A protein face built from both helices and strands poses a mixed chemical problem: its charged groups must find partners or remain in water, while its aromatic and aliphatic groups offer surface to be covered. The site on ClpS, the bacterial adapter protein of the ATP-dependent Clp protease, was a face of this kind, and the binder was an antibody Fv.

The target sequence, possibly one domain of the protein, was: MAESPTPVATPLTTETPSTSAGDGLEARVIVYNCDCHTYQQVIGLFCECIPGMTASRAFELAWKIDHHGEAVVFTGAWKQAEEIAGKLGNGGLRVAIQ

The starting binder was: VH: EVQLQQSGPELVQPGASVKISCKTSGYPLEYMNIHWVKQSHGKSLEWIGGIDALDDDTSYKQSFKDKATLTVDKSSSTAYMELNSLTSEDSAVYYCATLEFGYWGQGTLVTVSA VL: DILLTQSPAILSVSPGERVSFSCRASQSVSNSLHWFQQRINGSPRLLIEYASRLQSGIPSRFSGSGSGTDFTLTINSVESEDIADYYCQQDYYTPSTFGSGTKLEIK

A model of the two together, with the target as the first chain:
């Protein structure tokens, strides 16, 4: 997560969602830190792309990404995780599914 | 560094109320989701409820819905939990926690005298 | 409410041994199962979030595995500082719930 002033680097896509299926029923969507987005841009993407996301939780996740390098932003079914990861990646975030 | 500093121990009589404070630093309170947790006699942990400091939205475990009231004071960077109508069953250590339970207060001992 | 069953209640091992803690959920909690350590007179300390993700600053001898209903915390070489109670917690469903805990003793 970048502090202001921040380089604008969109689309900066370094990792794509996994298409893995049938391994397990549960997936994690992980977002990694980069200097490509401001807090407000990340919060906006999380609230738009992740069902049930609130602004305060999105800020907490952005803070964790900024200070710890990464955070799990969603867990659930693989199909839903793939959709969410795709939307976040289209917004230029570095995303993975595990 | 994120820190949660709780108010000191309370010794109270049955039927009274107590208000526990949780002062935050190192993170903007207005974006905090603050959880409160009960632990009796060093036993397991029981989630009481949580408050979203941005809009004061609260969520409570059903058994605490009439027992606990969660509030925040953004100007002092402090979250509060009030416990009412205290009984001996409420004697416990109470914790505040935030950032998905990544950071915890030191705990507040509440003792309700028989 | 999701019941988390931890077994056994007490683990007693020698330094250097591998130990595993079990947590079983009454229904699937996906990967939203977290592990905490609590030393005597201390606050809970987050060790592992989302079943297997080790928290920054936690020694690499700690690891976690599982998903759905069966979860395991492992210490691959127990040290004396690991004497504590260990709790699992789910926050997939409201209310968030904690397991009953497993006490680790070092012989």
């Amino acid at each position: 997560m970048a502090e202001s002033p921040t380089p604008v680097a969109t689309p900066l896509t370094t990792e794509t969602p996994s298409t893995s299926a049938g391994d397990g029923l549960e997936a994690r969507v992980i977002v990694y830190n980069c200097d490509c987005h401001t807090y407000q841009q990340v919060i906006g993407l999380f609230c738009e792309c992740i069902p049930g996301m609130t602004a305060s939780r999105a800020f907490e996740l952005a803070w964790k990404i900024d200070h710890h390098g990464e955070a799990v932003v969603f867990t659930g079914a693989w199909k839903q995780a793939e959709e969410i990861a795709g939307k976040l990646g289209n917004g230029g975030l570095r995303v993975a599914i595990q | 560094e994120v820190q949660l500093q709780q108010s000191g121990p309370e010794l109270v009589q049955p039927g009274a109320s107590v208000k526990i404070s949780c002062k935050t630093s190192g993170y903007p309170l207005e974006y905090m989701n603050i959880h409160w947790v009960k632990q009796s006699h060093g036993k397991s942990l029981e989630w009481i409820g949580g408050i979203d400091a941005l809009d004061d939205d609260t969520s409570y475990k059903q058994s605490f819905k009439d027992k606990a009231t969660l509030t925040v004071d953004k100007s002092s960077s402090t979250a509060y939990m009030e416990l009412n109508s205290l009984t001996s069953e409420d004697s416990a250590v109470y914790y505040c926690a935030t950032l998905e339970f990544g950071y915890w207060g030191q705990g507040t001992l509440v003792t309700v005298s028989a | 409410d999701i019941l988390l069953t931890q077994s056994p209640a007490i683990l007693s091992v020698s330094p250097g041994e591998r130990v595993s803690f079990s947590c079983r959920a009454s229904q699937s909690v996906s990967n939203s199962l977290h592990w905490f350590q609590q030393r005597i007179n201390g606050s809970p300390r987050l060790l592992i979030e989302y079943a297997s993700r080790l928290q920054s600053g936690i020694p690499s001898r700690f690891s976690g595995s599982g998903s759905g209903t069966d979860f395991t915390l492992t210490i691959n070489s127990v040290e004396s500082e690991d004497i504590a109670d260990y709790y699992c917690q789910q926050d997939y469903y409201t209310p968030s719930t904690f397991g009953s805990g497993t006490k680790l003793e070092i012989k």

Nothing here was measured at the bench, and every structure and outcome came from a model that predicts structures. Binder residues are labelled VH or VL and numbered sequentially along each chain, not by an antibody numbering scheme; residues without a chain label belong to the target.

In the starting model, VH lay against the helical part of the site, around Ser56, Phe59, Glu60 and Trp63. VL lay mainly against the strands, around Glu26, Arg28, Val72 and Thr75, and both chains formed salt bridges with Lys64. Each round altered the incumbent, meaning the best design so far, and was judged against it.

Round 1 changed VH proline 28 to phenylalanine and VL tyrosine 92 to histidine, which produced tighter predicted binding than the starting design. VH Pro28, in CDR-H1, had rested against Phe59, and VL Tyr92, in CDR-L3, against Thr75. Neither replacement made a steady contact in this model, although VH Tyr103 gained a hydrogen bond to His68. These contacts did not readily explain the improvement, and neither change could be credited alone. Both were carried forward.

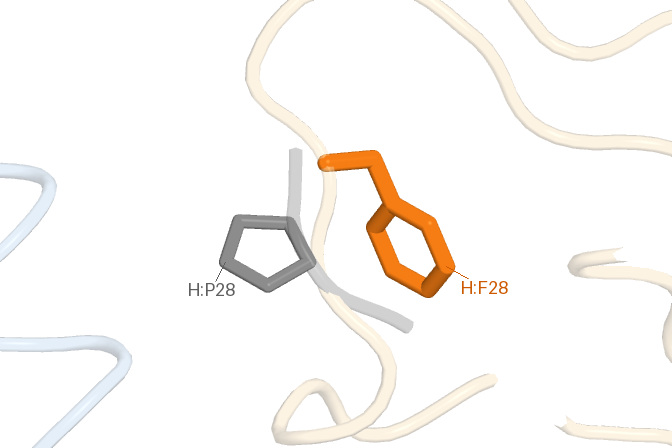
VH proline 28 to phenylalanine, with the old binder laid onto the new pose and no target residue near enough to draw; in the close-ups, old side chains are gray, new ones orange and target residues blue. These views use one predicted model apiece and draw its polar contacts as dashes; the description keeps to bonds found in a majority of the models.

Round 2 changed VL tyrosine 50 to isoleucine, and the calculations indicated that this strongly disfavored complex formation. In CDR-L2, the tyrosine had lain against Arg28, Val72 and Thr75, with a backbone hydrogen bond to Arg28. The variant could not be placed on the target with confidence. A short, branched side chain presumably could not cover the strands as a broad ring did. The incumbent stayed.

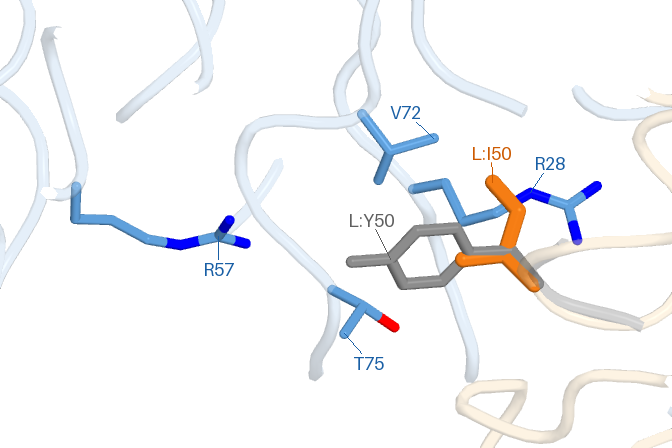
VL tyrosine 50 to isoleucine, overlaid on the earlier pose beside Arg28, Val72 and Thr75.

In round 3, VH aspartate 52 became tyrosine and VH leucine 99 became aspartate. The predicted interaction suffered badly, and the pair was discarded. VH Asp52, in CDR-H2, had hydrogen-bonded to Ser56, while VH Leu99, in CDR-H3, had packed against Glu60 and Trp63. No reliable pose emerged. Replacing a hydrophobic group with a carboxylate next to Glu60 could have been costly, but so could the added bulk near Ser56.

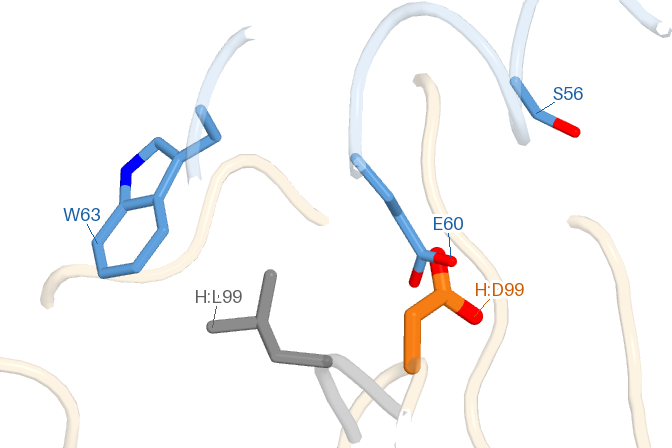
VH leucine 99 to aspartate, overlaid on the earlier pose with Ser56, Glu60 and Trp63.

Round 4 changed VH asparagine 33 to aspartate and VH tyrosine 103 to tryptophan. Binding was likely to be much poorer, and neither was kept. VH Asn33, in CDR-H1, had made side-chain and backbone hydrogen bonds to Glu60; VH Tyr103, in CDR-H3, had touched Trp63 and hydrogen-bonded to His68. The model found no dependable arrangement. An amide can donate a hydrogen bond to glutamate, whereas aspartate repels it, which offered one explanation without excluding the larger ring as another.

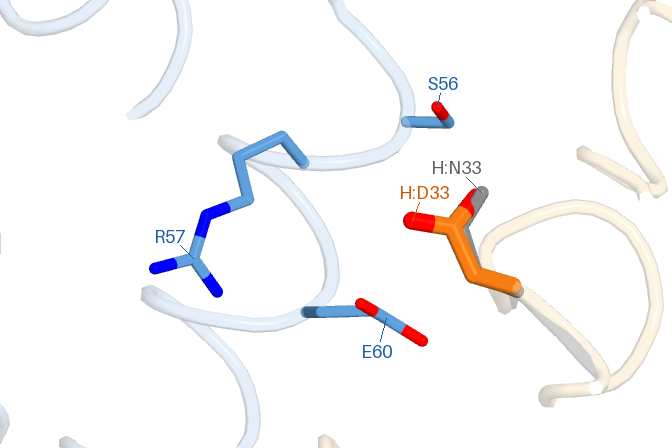
VH asparagine 33 to aspartate, overlaid on the earlier pose near Ser56, Arg57 and Glu60.

Round 5 made three changes in VL: serine 32 to aspartate, serine 52 to glycine and arginine 53 to aspartate. Together they gave far looser predicted binding than the incumbent. VL Ser32 had only grazed Thr75, and VL Ser52 had hydrogen-bonded to Arg28. VL Arg53 had stretched across Arg28, Ile30 and Val72, with a salt bridge to Glu70 and a hydrogen bond to Gln98. The variant's position was uncertain. Reversing the charge opposite Glu70 may have contributed, and all three changes were dropped.

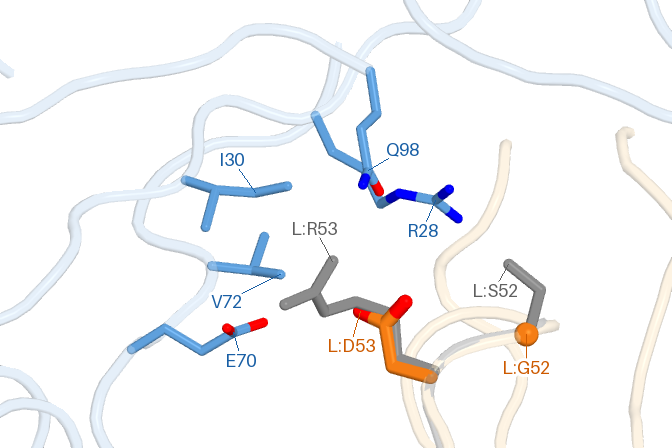
VL arginine 53 to aspartate and serine 52 to glycine, overlaid on the earlier pose with Arg28, Ile30, Glu70, Val72 and Gln98.

Round 6 changed VL serine 52 to phenylalanine and VL arginine 53 to glycine, a combination computed to be about neutral toward complex formation. The new ring leaned on Arg28 in place of the serine's hydrogen bond, while the glycine gave up the arginine's contacts and merely brushed Arg28. Either the ring compensated, or those contacts were worth less than they appeared. The incumbent was retained.

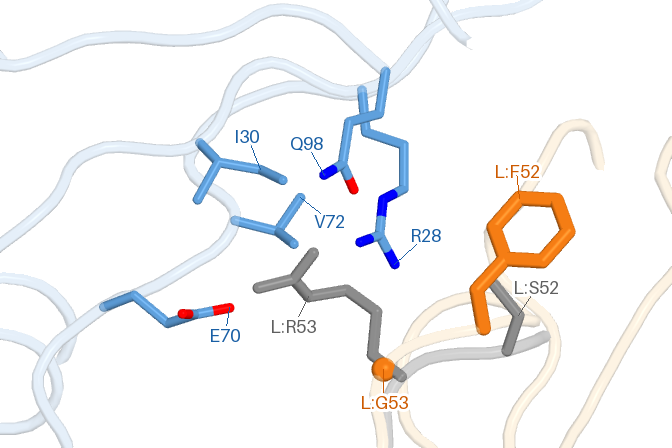
VL arginine 53 to glycine and serine 52 to phenylalanine, with Arg28, Ile30, Glu70, Val72 and Gln98.

In round 7, VL tyrosine 50 became arginine. The modelled interaction suffered severely, so the tyrosine stayed. Its contacts with Arg28, Val72 and Thr75 gave way to no trustworthy pose. Arginine has the reach that isoleucine lacks, but it probably made a poor substitute for an aromatic ring and would have brought positive charge close to Arg28 and Arg57.

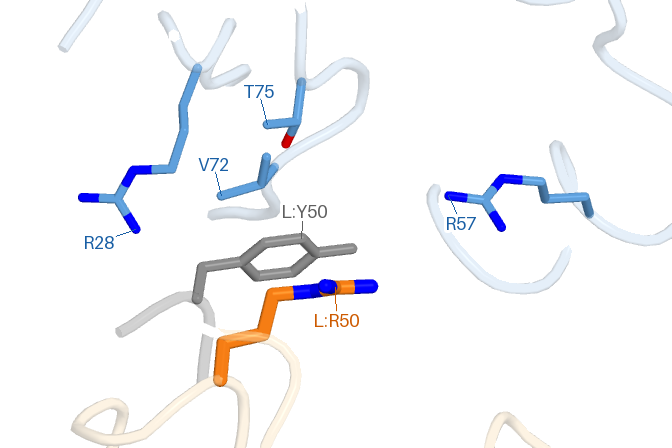
VL tyrosine 50 to arginine, near Arg28, Arg57, Val72 and Thr75.

Round 8 changed VL asparagine 31 to tyrosine, and binding was likely to be much better. This CDR-L1 asparagine had packed only against Arg28; the tyrosine spread over Glu26, Ala27, Arg28 and Thr75. Nearby, VL Ser28 gained a hydrogen bond to Glu26, and VL Ser30 reached Thr75 and the backbone of Gly76. The ring appeared to cover exposed strand surface and settle the loop against it. That evidently outweighed the loss of VL Tyr50 packing on Arg28, VH Leu54 packing on Ser56 and the VH Tyr103 hydrogen bond to His68. The variant became the incumbent.

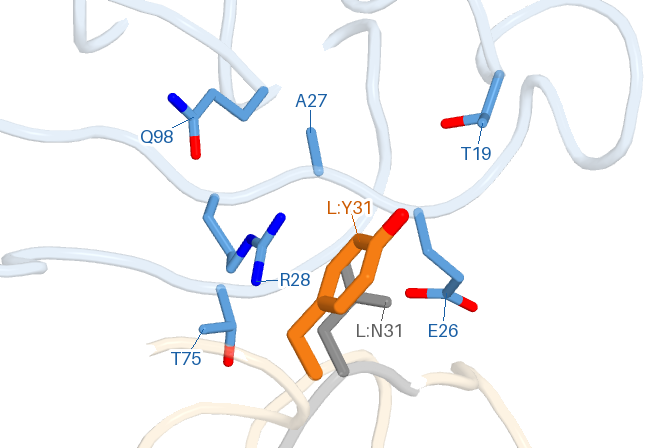
VL asparagine 31 to tyrosine, with Glu26, Ala27, Arg28 and Thr75.

Round 9 changed VL tyrosine 31 to isoleucine and VL glutamate 49 to arginine, producing far looser predicted binding. The first change removed the ring from the strands, and the second put a positive charge where a framework glutamate had paired with Lys64. No convincing complex was modelled. Either loss could have been responsible, and both changes were rejected.

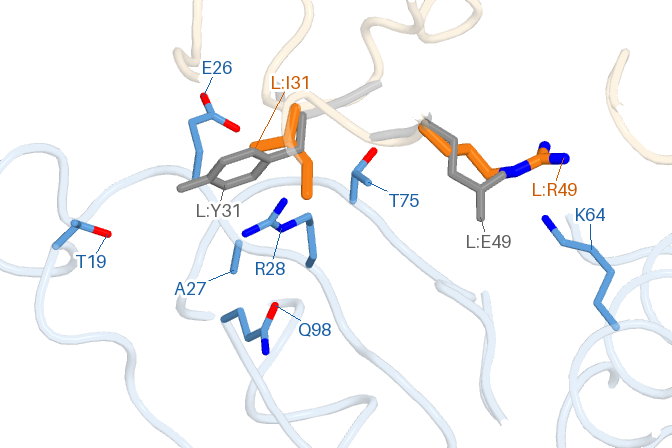
VL tyrosine 31 to isoleucine and glutamate 49 to arginine, overlaid on the earlier pose with Glu26, Arg28, Lys64 and Thr75.

Round 10 changed VL arginine 53 to leucine, which the calculations found roughly neutral toward complex formation. The leucine packed against Arg28, giving up the Glu70 salt bridge, the Gln98 hydrogen bond and the contacts with Ile30 and Val72. Together with round 6, this suggested that the arginine was replaceable, perhaps because an exposed salt bridge barely repays the cost of shedding water. The incumbent remained.

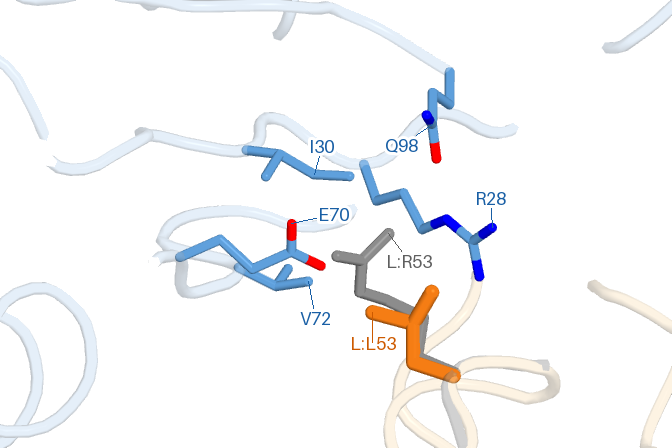
VL arginine 53 to leucine, among Arg28, Ile30, Glu70, Val72 and Gln98.

Round 11 changed VL serine 52 to aspartate, arginine 53 to leucine and histidine 92 to arginine. The predicted interaction suffered, and the set was not adopted. VL Asp52 turned a hydrogen bond with Arg28 into a salt bridge, but VL Leu53 made only glancing contacts, and VL Arg92 lost the hydrogen bond that the histidine had by then formed with Thr75. VL Ser28 also released Glu26, and VL Ser30 and VL Tyr31 stopped packing on Thr75. Since the leucine alone had been tolerated, the disturbance around Thr75 was a plausible cause.

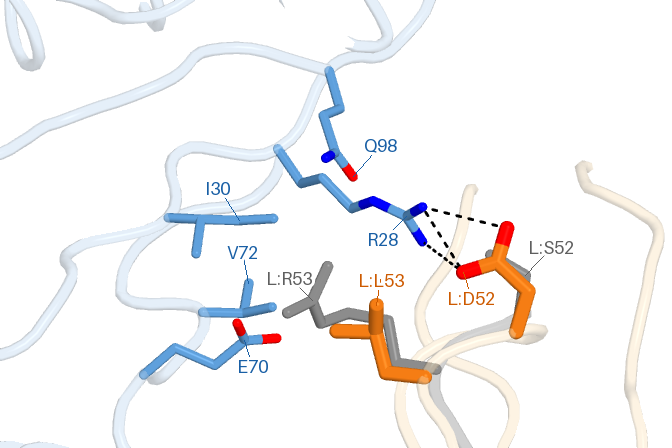
VL arginine 53 to leucine and serine 52 to aspartate, with Arg28, Ile30, Glu70, Val72 and Gln98.

In round 12, VL serine 30 became lysine and VL arginine 53 became tyrosine. Binding was likely to be much poorer, and the incumbent stood. The lysine formed a salt bridge with Glu26 but lost the serine's contacts with Thr75 and Gly76. The tyrosine kept contact with Ile30, Val72 and Gln98, and touched Glu70 without an ion pair. VH Tyr103 regained its bond to His68, while VL Ser28 and VL His92 lost theirs to Glu26 and Thr75. Again, a new salt bridge seemed poor compensation for loosening that polar network.

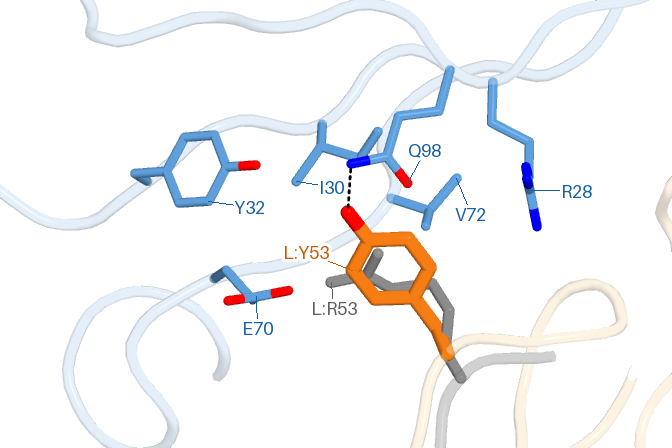
VL arginine 53 to tyrosine, with Arg28, Ile30, Glu70, Val72 and Gln98.

Round 13 changed VL tyrosine 50 to isoleucine and VL arginine 53 to proline, giving far looser predicted binding than the incumbent. Their former contacts dwindled to the isoleucine skimming Arg28 and the proline skimming Glu70. The binder shifted, bringing VH Glu100 against Arg57 and near the like-charged Glu60, and breaking the hydrogen bond from VH Asn33 to Ser56 along with some CDR-L1 contacts. Isoleucine alone had been very damaging in round 2, so the proline's share was unclear. Neither was kept.

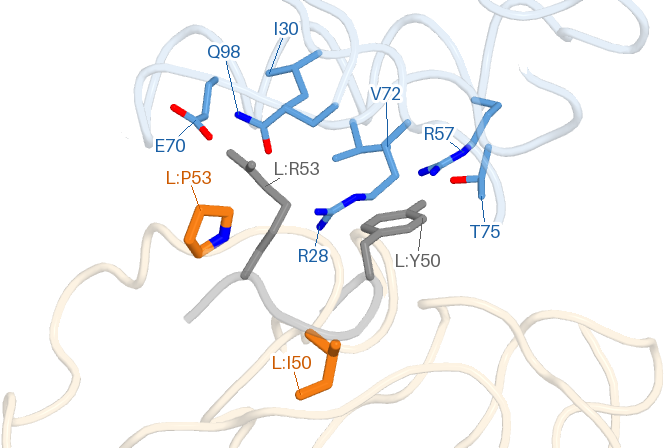
VL arginine 53 to proline and tyrosine 50 to isoleucine, with Arg28, Glu70, Val72 and Thr75.

Round 14 changed VL tyrosine 31 to phenylalanine and VL serine 32 to leucine. According to the calculations, this strongly disfavored complex formation, and the pair was set aside. The tyrosine had covered the strands, and the serine had come to hydrogen-bond with Thr75; the variant had no well-defined pose. Phenylalanine preserved the ring, so crowding by leucine was a reasonable suspicion, but a role for the tyrosine hydroxyl could not be excluded.

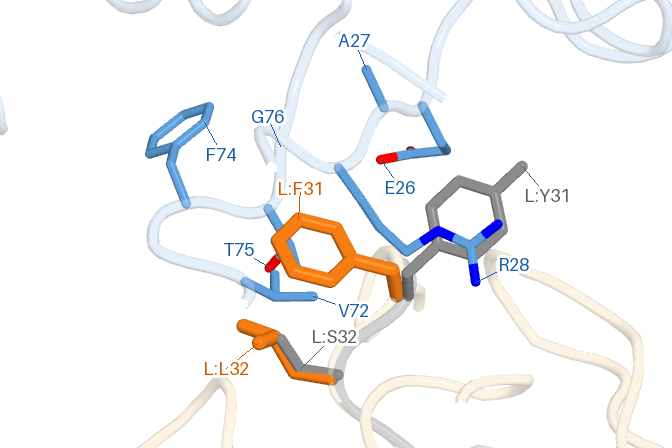
VL tyrosine 31 to phenylalanine and serine 32 to leucine, overlaid on the earlier pose with Glu26, Arg28, Thr75 and Gly76.

Round 15 changed VH isoleucine 34 to methionine, VH glycine 102 to glutamate and VL serine 52 to aspartate. The predicted interaction benefited, and all three were carried forward. VH position 34 had no steady target contact before or after. In CDR-H3, VH Glu102 packed against and hydrogen-bonded to His68, which the glycine had not reached. VL Asp52 formed a salt bridge with Arg28, although VL Arg53 now sat near that same positive charge. Both acids found suitable partners, but their contributions were not separated, and the same aspartate had belonged to the weaker design of round 11.

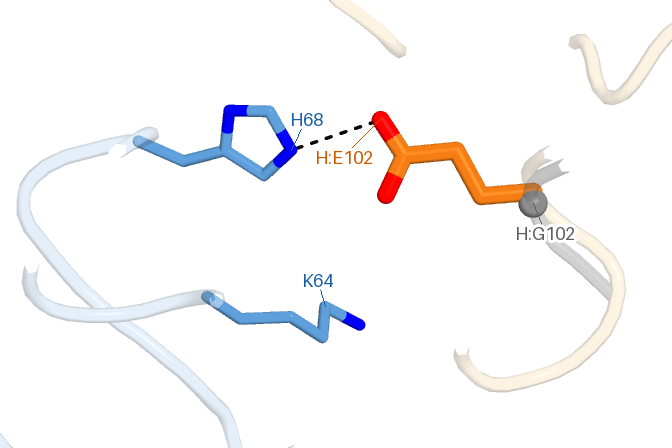
VH glycine 102 to glutamate, with Lys64 and His68.

In round 16, VH aspartate 52 became isoleucine and VL serine 28 became lysine. Binding was likely to be poorer, so the incumbent was kept. The isoleucine touched Ser56 without the aspartate's hydrogen bond, and the lysine scarcely reached Glu26, to which the serine had been bonded. Short polar groups apparently suited these spots better, though either change might have carried the loss.

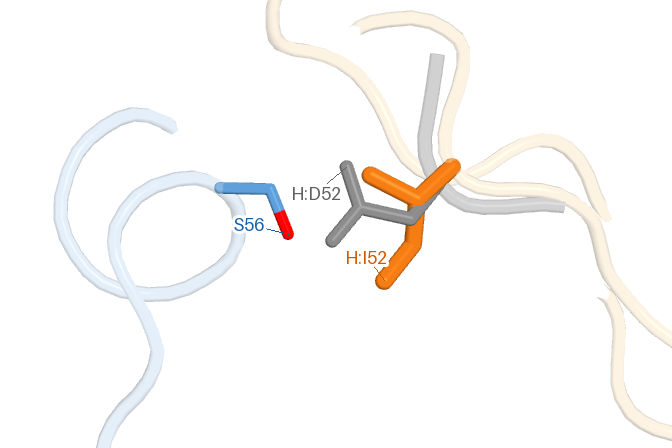
VH aspartate 52 to isoleucine, beside Ser56.

Round 17 changed VL tyrosine 50 to leucine, which produced far looser predicted binding and was rejected. Leucine retained the backbone hydrogen bond to Arg28 and the contact with Val72, but not the contact with Thr75. VL Ser30 and VL Ser32 also lost their hold on Thr75, and VL Ser30 its bond to Gly76. The tyrosine therefore seemed to support the neighboring loop as well as cover the target.

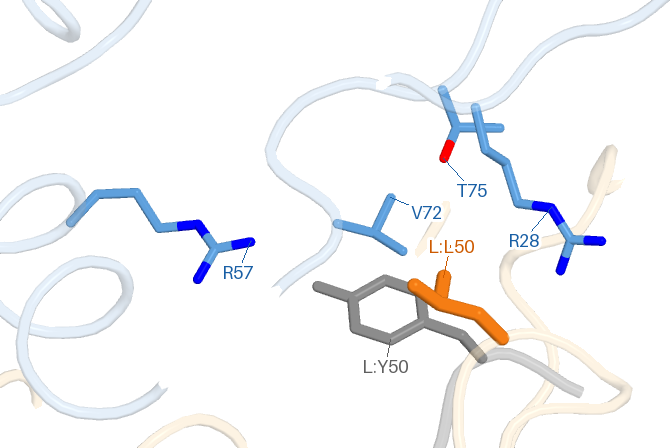
VL tyrosine 50 to leucine, with Arg28, Arg57, Val72 and Thr75.

The best design overall came from round 15. It had a confidently modelled interface and was predicted to bind far better than the start. It carried VH Phe28, which in this model packed against Phe59 and Trp63, along with VH Met34, VH Glu102, VL Tyr31, VL Asp52 and VL His92.

Its sequence was: VH: EVQLQQSGPELVQPGASVKISCKTSGYFLEYMNMHWVKQSHGKSLEWIGGIDALDDDTSYKQSFKDKATLTVDKSSSTAYMELNSLTSEDSAVYYCATLEFEYWGQGTLVTVSA VL: DILLTQSPAILSVSPGERVSFSCRASQSVSYSLHWFQQRINGSPRLLIEYADRLQSGIPSRFSGSGSGTDFTLTINSVESEDIADYYCQQDHYTPSTFGSGTKLEIK

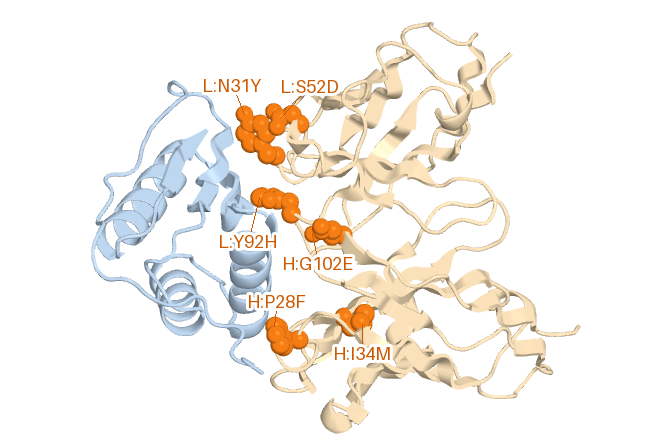
The whole final complex, with the target in pale blue, the binder in pale orange and the side chains that differ from the start as orange spheres.

Taken together, the predictions most clearly favored tyrosines at VL 31 and VL 50, covering the strands from Glu26 and Arg28 to Val72 and Thr75. Around them they favored small polar residues at VL 28, 30 and 32, and histidine over arginine at VL 92, preserving hydrogen bonds to Glu26, Thr75 and Gly76. VL 53 was more permissive, accepting leucine without predicted gain or loss.

The remaining preferences rested on combined changes and were less certain. They were for hydrophobic cover of Phe59 and Trp63, including VH Leu99; an amide at VH 33 facing Glu60; a small hydrogen-bond acceptor at VH 52 facing Ser56; and acids at VL 49, VL 52 and VH 102 facing Lys64, Arg28 and His68. The predictions argued against aliphatic or positively charged replacements for VL Tyr50, acids beside Glu60 or Glu70, a positive charge opposite Lys64, and new salt bridges bought at the expense of the close fit around Thr75.